Biochemist: This site on an archaeal HIT family protein mixes greasy side chains with acidic ones and exposed loop backbone. A binder has to cover the first while satisfying the polar groups next door. Ours is a 65-residue minibinder.

Target sequence: MEDCVFCKIIKGEIPSTKVYEDEFCFAFLDIEPVNVGHILVIPKKHVETIDKMTKEDLCNLNEGILKVSKGILKIADGLNVMQNNRWIAGQEVSHVHFHLIPRYEGDGYKFNWVRDEGVTEEENKEFLEKFGKFIS

Starting binder: SRERGLEIQRLFLAFDRAMREKFRRSFSASEDGSFYRIAEAAYDYFGGDVERAEAFLADLAASLR

Predicted complex (target, then binder):
Amino acid sequence: MEDCVFCKIIKGEIPSTKVYEDEFCFAFLDIEPVNVGHILVIPKKHVETIDKMTKEDLCNLNEGILKVSKGILKIADGLNVMQNNRWIAGQEVSHVHFHLIPRYEGDGYKFNWVRDEGVTEEENKEFLEKFGKFIS
Amino acid sequence: SRERGLEIQRLFLAFDRAMREKFRRSFSASEDGSFYRIAEAAYDYFGGDVERAEAFLADLAASLR
Repeated sequence: MEDCVFCKIIKGEIPSTKVYEDEFCFAFLDIEPVNVGHILVIPKKHVETIDKMTKEDLCNLNEGILKVSKGILKIADGLNVMQNNRWIAGQEVSHVHFHLIPRYEGDGYKFNWVRDEGVTEEENKEFLEKFGKFIS
Repeated sequence: SRERGLEIQRLFLAFDRAMREKFRRSFSASEDGSFYRIAEAAYDYFGGDVERAEAFLADLAASLR
């Protein structure tokens, strides 16, 4: 995509610190890292959200994610793999990107899961009725 | 230059966050590209003064309807 910031990074039109590349994937350091070694792994093909990826594209991307993950886990104590879709889930650039976030003992990073009240049986019923129309 | 490009990327991300907070929606790849060009223009307008460019972009986002 000509206007996509991540497509421009892949082409070298916008600078990045590349750490891995293959035919299908590009991986580079996040410029606002959570921890040392925070890497973004992205498909070279422009796809905005995960539901728009083909099976083949997703499989090729996962091979890159696996290779980078193996490298990180030789260094870090743990790894978070996170992919956000749309603004409300925290997607800042509309091009699929996987955050590979190295974790170290005592790093202080935490997911903030707010669970004040449980999901009701009625809410589950309503969701499943709607969801069933789309998942067949 | 590399330094210039990295500073513009940081400005772009800050501007994009402000725009997402203001309008509470996803932006297309075309819109992301426009925000990047706006961040680049601000950086150049202020002679590479990142703090002044960032403040300008924050005010711009707040003023849009």

How do they meet?

Structural biologist: Every structure and outcome here is a computational prediction, with no binding measured. The binder's first helix runs past target Ile14, Pro15 and Ile31 toward Glu32 and Glu92. A loop then meets target Trp87, and the second helix lies by target Asp3, Cys4 and Val5. Each candidate mutates the running best, initially the starting binder, and its mutations carry forward only if it takes over.

Biochemist: What do D32P and R37S do in the second helix?

Structural biologist: Predicted binding is much weaker. Binder Asp32 originally hydrogen-bonds to the backbone of target Ser94, and Arg37 forms a salt bridge with target Asp3. The candidate has no reliable placement. Proline may distort the helix and serine cannot pair charges, but their effects are inseparable here.

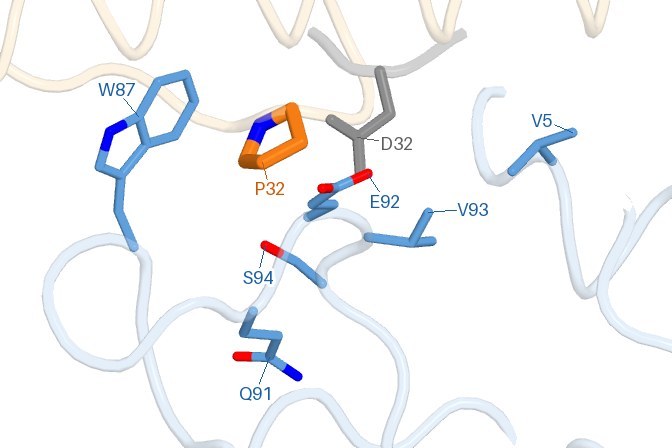
D32P near target Glu92, Val93 and Ser94, with the old side chain gray, the new one orange and target residues blue. Each close-up shows one of several predicted models, with close polar atoms joined by dashes; the text follows the consensus of the predictions, so the two can differ.

Biochemist: And R10M in the first helix, with R25L in the loop?

Structural biologist: The pair is far inferior by the score. Binder Arg10 rests against target Ile31, while Arg25 only grazes target Trp87. With both charges replaced by hydrocarbon-rich side chains, the binding mode is uncertain, which those modest contacts hardly explain.

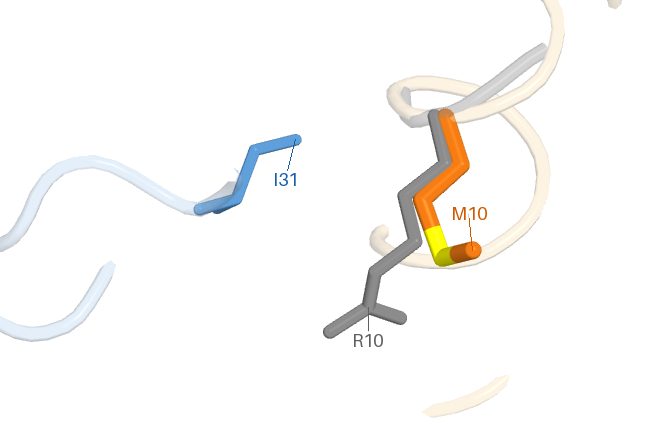
R10M beside target Ile31, overlaid on the earlier pose.

Biochemist: What about R24P and S28T, both in the loop?

Structural biologist: They are expected to reduce affinity sharply. Binder Arg24 holds target Trp87 through packing and a backbone hydrogen bond; Ser28 merely brushes target Glu48 and Ser94. No convincing complex emerges, perhaps because proline restricts the loop and lacks an amide hydrogen.

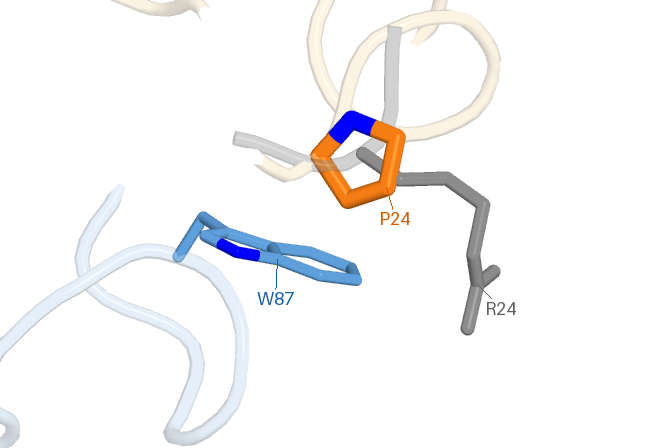
R24P beside target Trp87, overlaid on the earlier pose.

Biochemist: Suppose loop mutation R25A accompanies Y36V in the second helix.

Structural biologist: Predicted binding is weaker. Binder Tyr36 covers target Val5 and Ile14, whereas Arg25 is peripheral. Valine may be too short for that patch, although the candidate's position is too uncertain to tell.

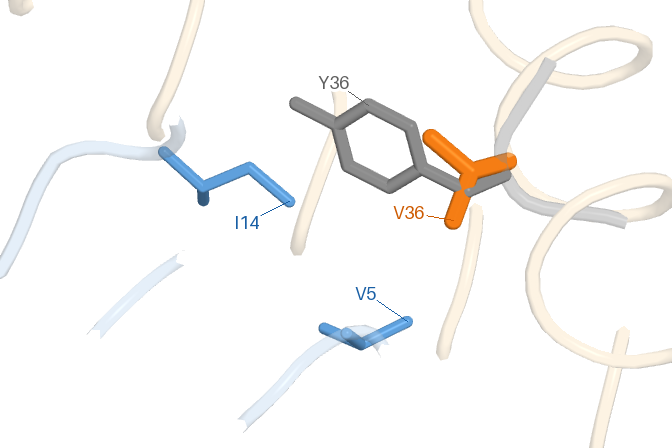
Y36V with target Val5 and Ile14.

Biochemist: How does the loop take S26L and S28Y?

Structural biologist: They are predicted to impair binding severely. Binder Ser26 hydrogen-bonds to the backbone of target Trp87, which leucine's side chain cannot do. The added bulk might also crowd the loop, but there is no dependable structure to check.

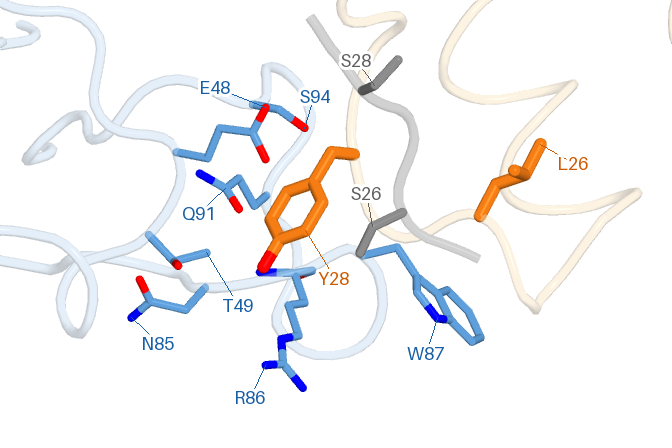
S26L and S28Y near target Glu48, Trp87 and Ser94, overlaid on the earlier pose.

Biochemist: And A29Q alone, at the start of the second helix?

Structural biologist: It is far inferior by the score. Binder Ala29 sits against target Cys4, and with glutamine the binder finds no clear position. I infer that space there is limited.

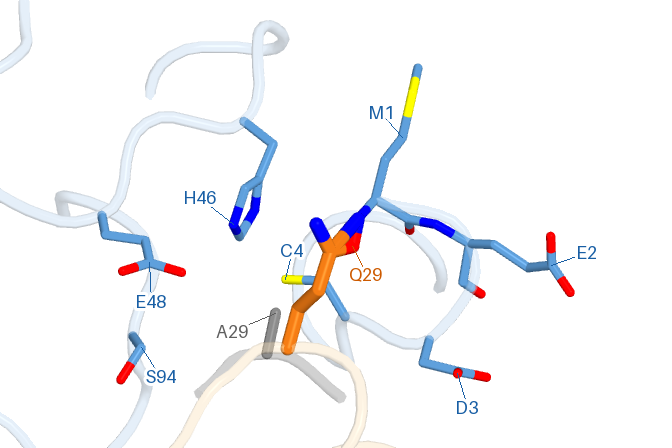
A29Q among target Cys4, His46, Glu48 and Ser94.

Biochemist: What does S26D do in the loop?

Structural biologist: Predicted binding is much stronger, making this the running best. Binder Asp26 keeps the hydrogen bond to the backbone of target Trp87 and adds packing against Arg86 and Trp87. Its negative charge plausibly suits that arginine. Meanwhile, binder Arg20 trades its salt bridge with target Glu92 for hydrogen bonds to Ser94 and the backbone of Gln91 and Glu92.

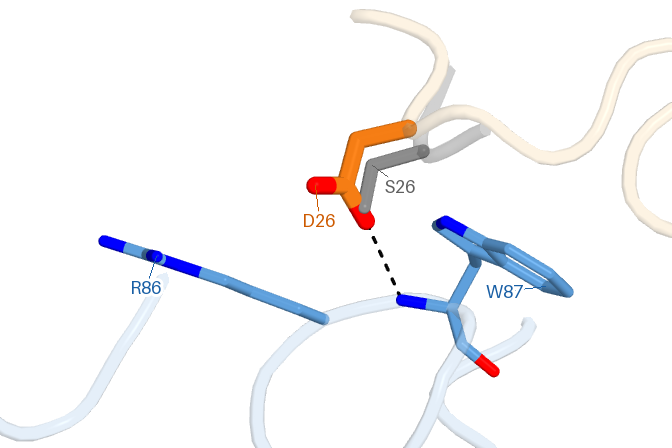
S26D with target Arg86 and Trp87.

Biochemist: With Asp26 in place, what of Q9M and R20Q in the first helix?

Structural biologist: Together they are expected to reduce affinity greatly. Binder Gln9 touches target Ile14 and hydrogen-bonds to the backbone of Pro15. Methionine gives up that bond, and glutamine may not sustain binder Arg20's new network. The candidate cannot be placed with confidence.

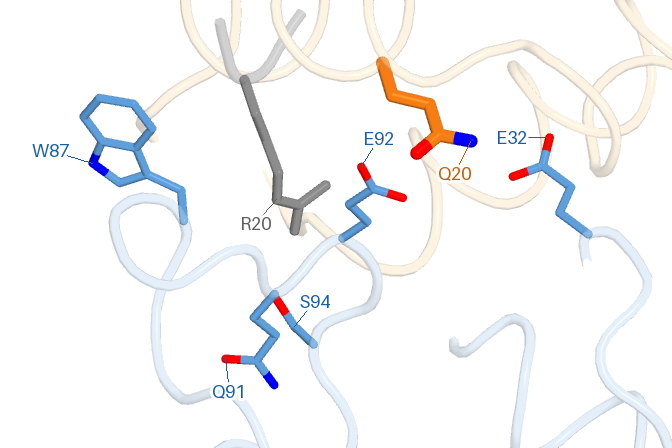
R20Q near target Trp87, Gln91, Glu92 and Ser94, overlaid on the earlier pose.

Biochemist: How about R24I with A29T?

Structural biologist: Predicted binding is far weaker. Branched side chains replace binder Arg24, against target Trp87, and binder Ala29, against target Cys4. No trustworthy arrangement results. Crowding at position 29 would fit A29Q too, but either mutation could be responsible.

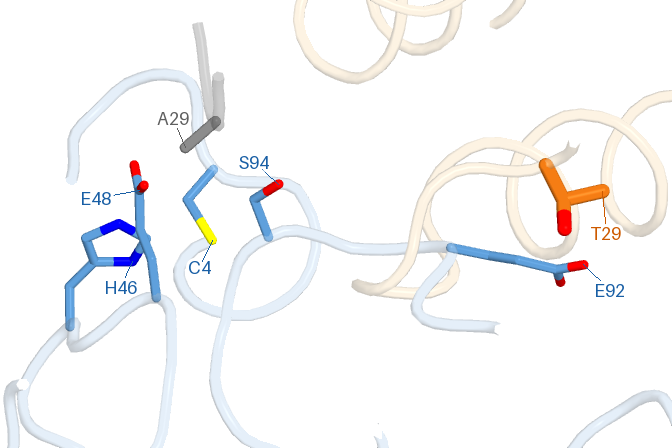
A29T near target Cys4, His46 and Glu48, overlaid on the earlier pose.

Biochemist: And R17K in the first helix, with R25E?

Structural biologist: This candidate is greatly inferior by the score. Binder Arg17 forms salt bridges with target Glu32 and Glu92. Lysine keeps the charge but lacks the broad guanidinium group that may span them, while R25E reverses a charge near target Trp87. The new contacts are unresolved.

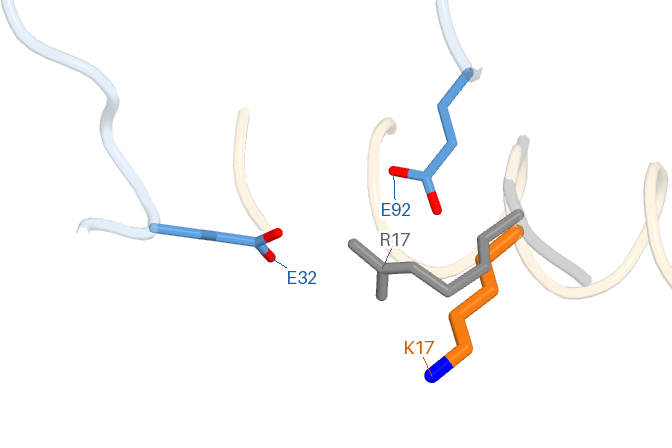
R17K with target Glu32 and Glu92, overlaid on the earlier pose.

Biochemist: What happens with Y36W and R37Y?

Structural biologist: They are predicted to impair binding heavily. Binder Trp36 covers target Val5 and Ile14 as tyrosine does, but Tyr37 has no lasting contact to replace the salt bridge to target Asp3. Binder Leu6 gains target Pro15, while binder Phe12 loses target Val93. The missing charge pair is a plausible cause, even though Arg37 also sits near the positive target Lys8.

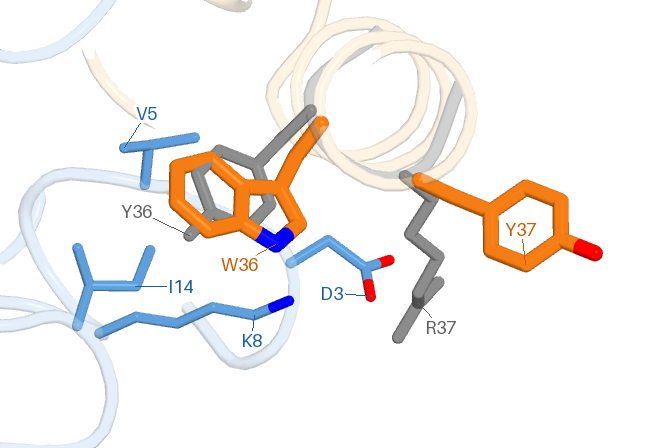
Y36W and R37Y with target Asp3, Val5, Lys8 and Ile14.

Biochemist: Consider L6F in the first helix, with D32Q.

Structural biologist: These are expected to enhance affinity, and both join the running best. Binder Leu6 touches target Ile31; the broader phenylalanine also reaches Pro15 and Ser16. Binder Gln32 keeps the bond to target Ser94's backbone and adds bonds to its side chain and Glu92's backbone, plausibly because an amide donates as well as accepts. Binder Phe12 loses target Val93, and binder Arg20 its bonds to target Gln91 and Ser94. Neither mutation earns the credit alone.

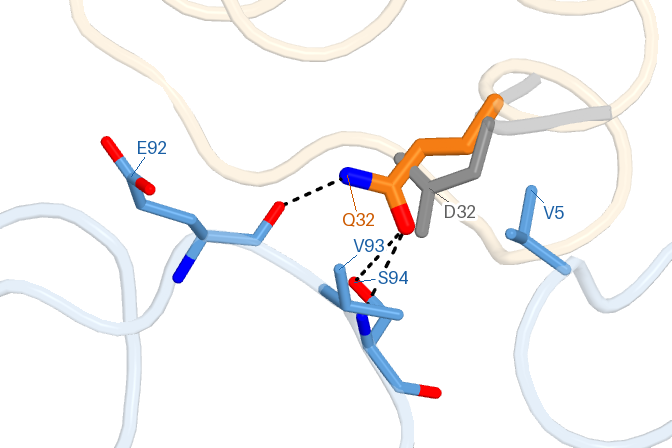
D32Q with target Val5, Glu92, Val93 and Ser94.

Biochemist: What do Q9M and R20Q do on this background?

Structural biologist: Now predicted binding is stronger, and both carry forward. Binder Met9 forfeits the bond to target Pro15 but extends the packing from Ile14 and Ile31 to Val5 and Ile9, as suits a flexible nonpolar chain. Binder Gln20 retains target Trp87 and the bond to Glu92's backbone, losing a salt bridge that arginine makes with Glu92 here. The same pair thus gives opposite outcomes, perhaps because Gln32 now does part of Arg20's earlier work in the binder.

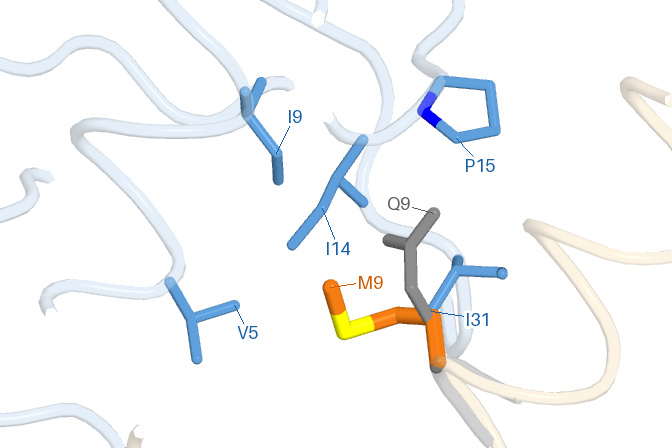
Q9M among target Val5, Ile9, Ile14, Pro15 and Ile31.

Biochemist: And D16L in the first helix?

Structural biologist: Predicted binding is about the same, so it is not kept. Binder Asp16 skims target Glu92 and Val93, and leucine packs against both. Binder Gln32 picks up a bond to target Ser94, but binder Leu13 loses target Glu32. The changes may cancel.

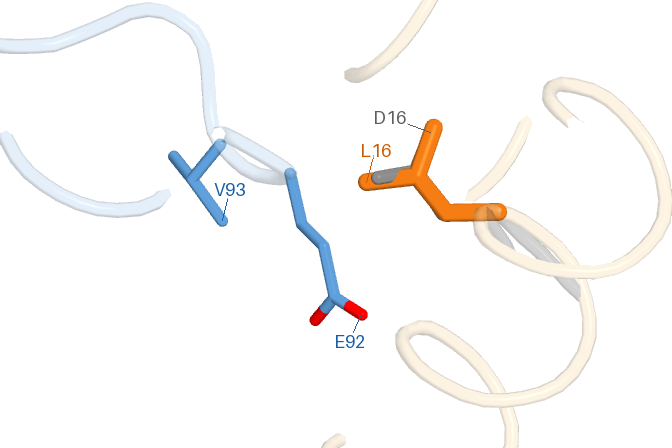
D16L with target Glu92 and Val93.

Biochemist: How does F6Q fare with G33H in the second helix?

Structural biologist: A large reduction in affinity is expected. The binder loses the ring lying on target Pro15, Ser16 and Ile31, and gains bulk where Gly33 just reaches target Asp3. Either could explain why no well-defined complex appears.

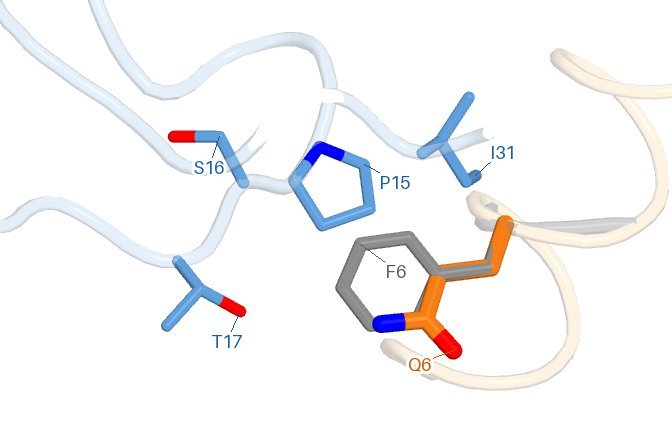
F6Q near target Pro15, Ser16, Thr17 and Ile31, overlaid on the earlier pose.

Biochemist: What about G5V in the first helix?

Structural biologist: It is predicted to impair binding badly. Binder Gly5 makes only glancing contact with target Pro15, yet valine leaves the docking uncertain. Having no side chain may let the helix approach closely.

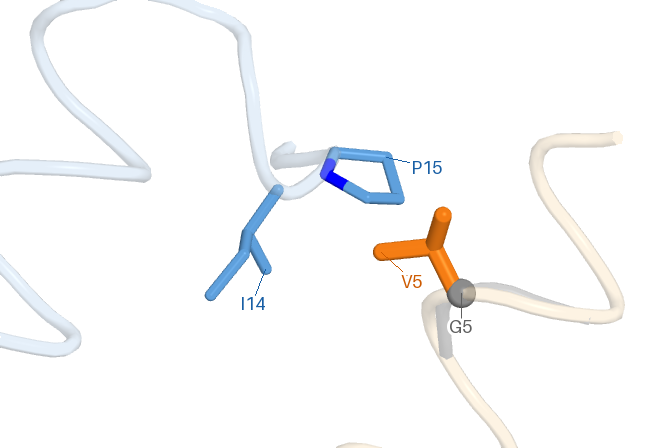
G5V beside target Ile14 and Pro15, overlaid on the earlier pose.

Biochemist: And E21R, further along that helix?

Structural biologist: It is roughly level by the score, and the running best stands. Neither side chain steadily touches the target, which probably explains why charge reversal is tolerated.

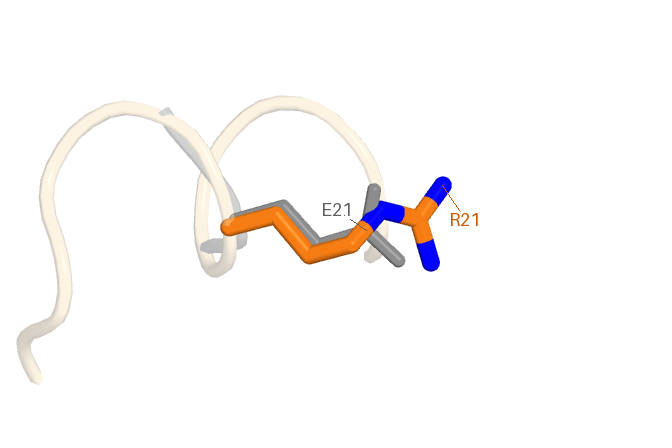
E21R, with no target residue close enough to draw.

Biochemist: What of F12W in the first helix, with G33Y?

Structural biologist: Predicted binding is much weaker. Binder Trp12 keeps target Val5 and adds Val93, Tyr33 leans on target Asp3 and Lys8, and binder Arg10 gains a bond to target Ile31's backbone. However, binder Arg2 and Ser30 lose hydrogen bonds to target Thr17 and Asp3 respectively, and Met9 leaves target Ile31. The larger rings may displace established contacts.

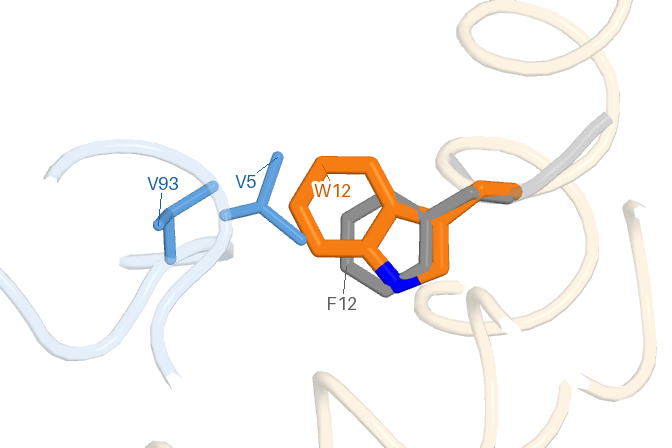
F12W with target Val5 and Val93.

Biochemist: How about S30Q in the second helix?

Structural biologist: Expected affinity hardly changes, so serine stays. Binder Ser30 hydrogen-bonds to target Asp3, whereas glutamine packs against target Met1 and Asp3, apparently an even exchange.

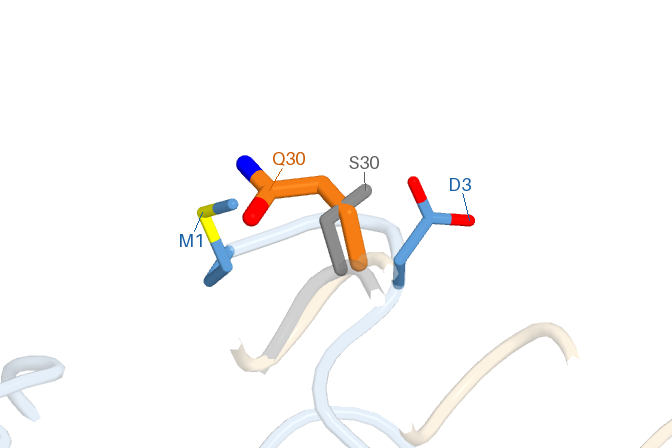
S30Q with target Met1 and Asp3.

Biochemist: Which design is best overall?

Structural biologist: The one carrying L6F, Q9M, R20Q, S26D and D32Q. Its predicted binding is far stronger than the starting binder's, and its interface is modelled confidently.

Final binder: SRERGFEIMRLFLAFDRAMQEKFRRDFSASEQGSFYRIAEAAYDYFGGDVERAEAFLADLAASLR

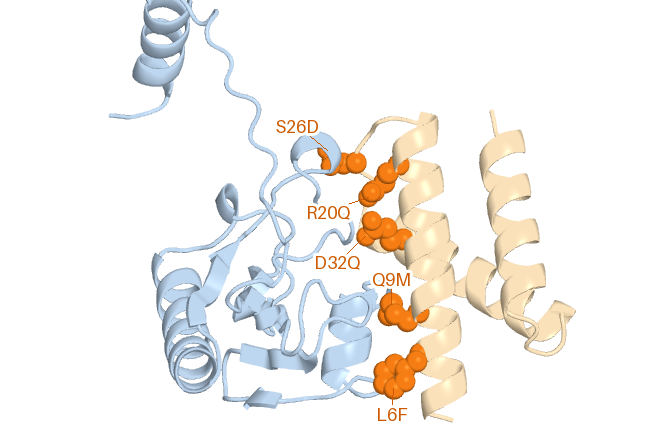
The final complex, with the target pale blue, the binder pale orange and side chains that differ from the start as orange spheres.

Biochemist: So what does this target want from a binder?

Structural biologist: The predictions favor hydrophobic cover over target Val5, Ile9, Ile14, Pro15 and Ile31, supplied by aromatic rings at binder positions 6, 12 and 36 and methionine at 9. Along the target loop from Arg86 to Ser94, they favor polar groups that bond to backbone: binder Asp26, the clearest individual gain, and Gln32. Gln20 is favored alongside Met9 only once Phe6 and Gln32 are present.

The favored design also retains binder Arg17 for target Glu32 and Glu92, Arg37 for target Asp3, Arg24 for target Trp87 and Arg2 for target Ser16 and Thr17, though none is tested alone. Binder positions 16, 21 and 30 tolerate the substitutions tried. The predictions argue against enlarging binder Gly5 or Ala29 and, less certainly because the mutations come in pairs, against bulk at 33 or proline at 24 and 32.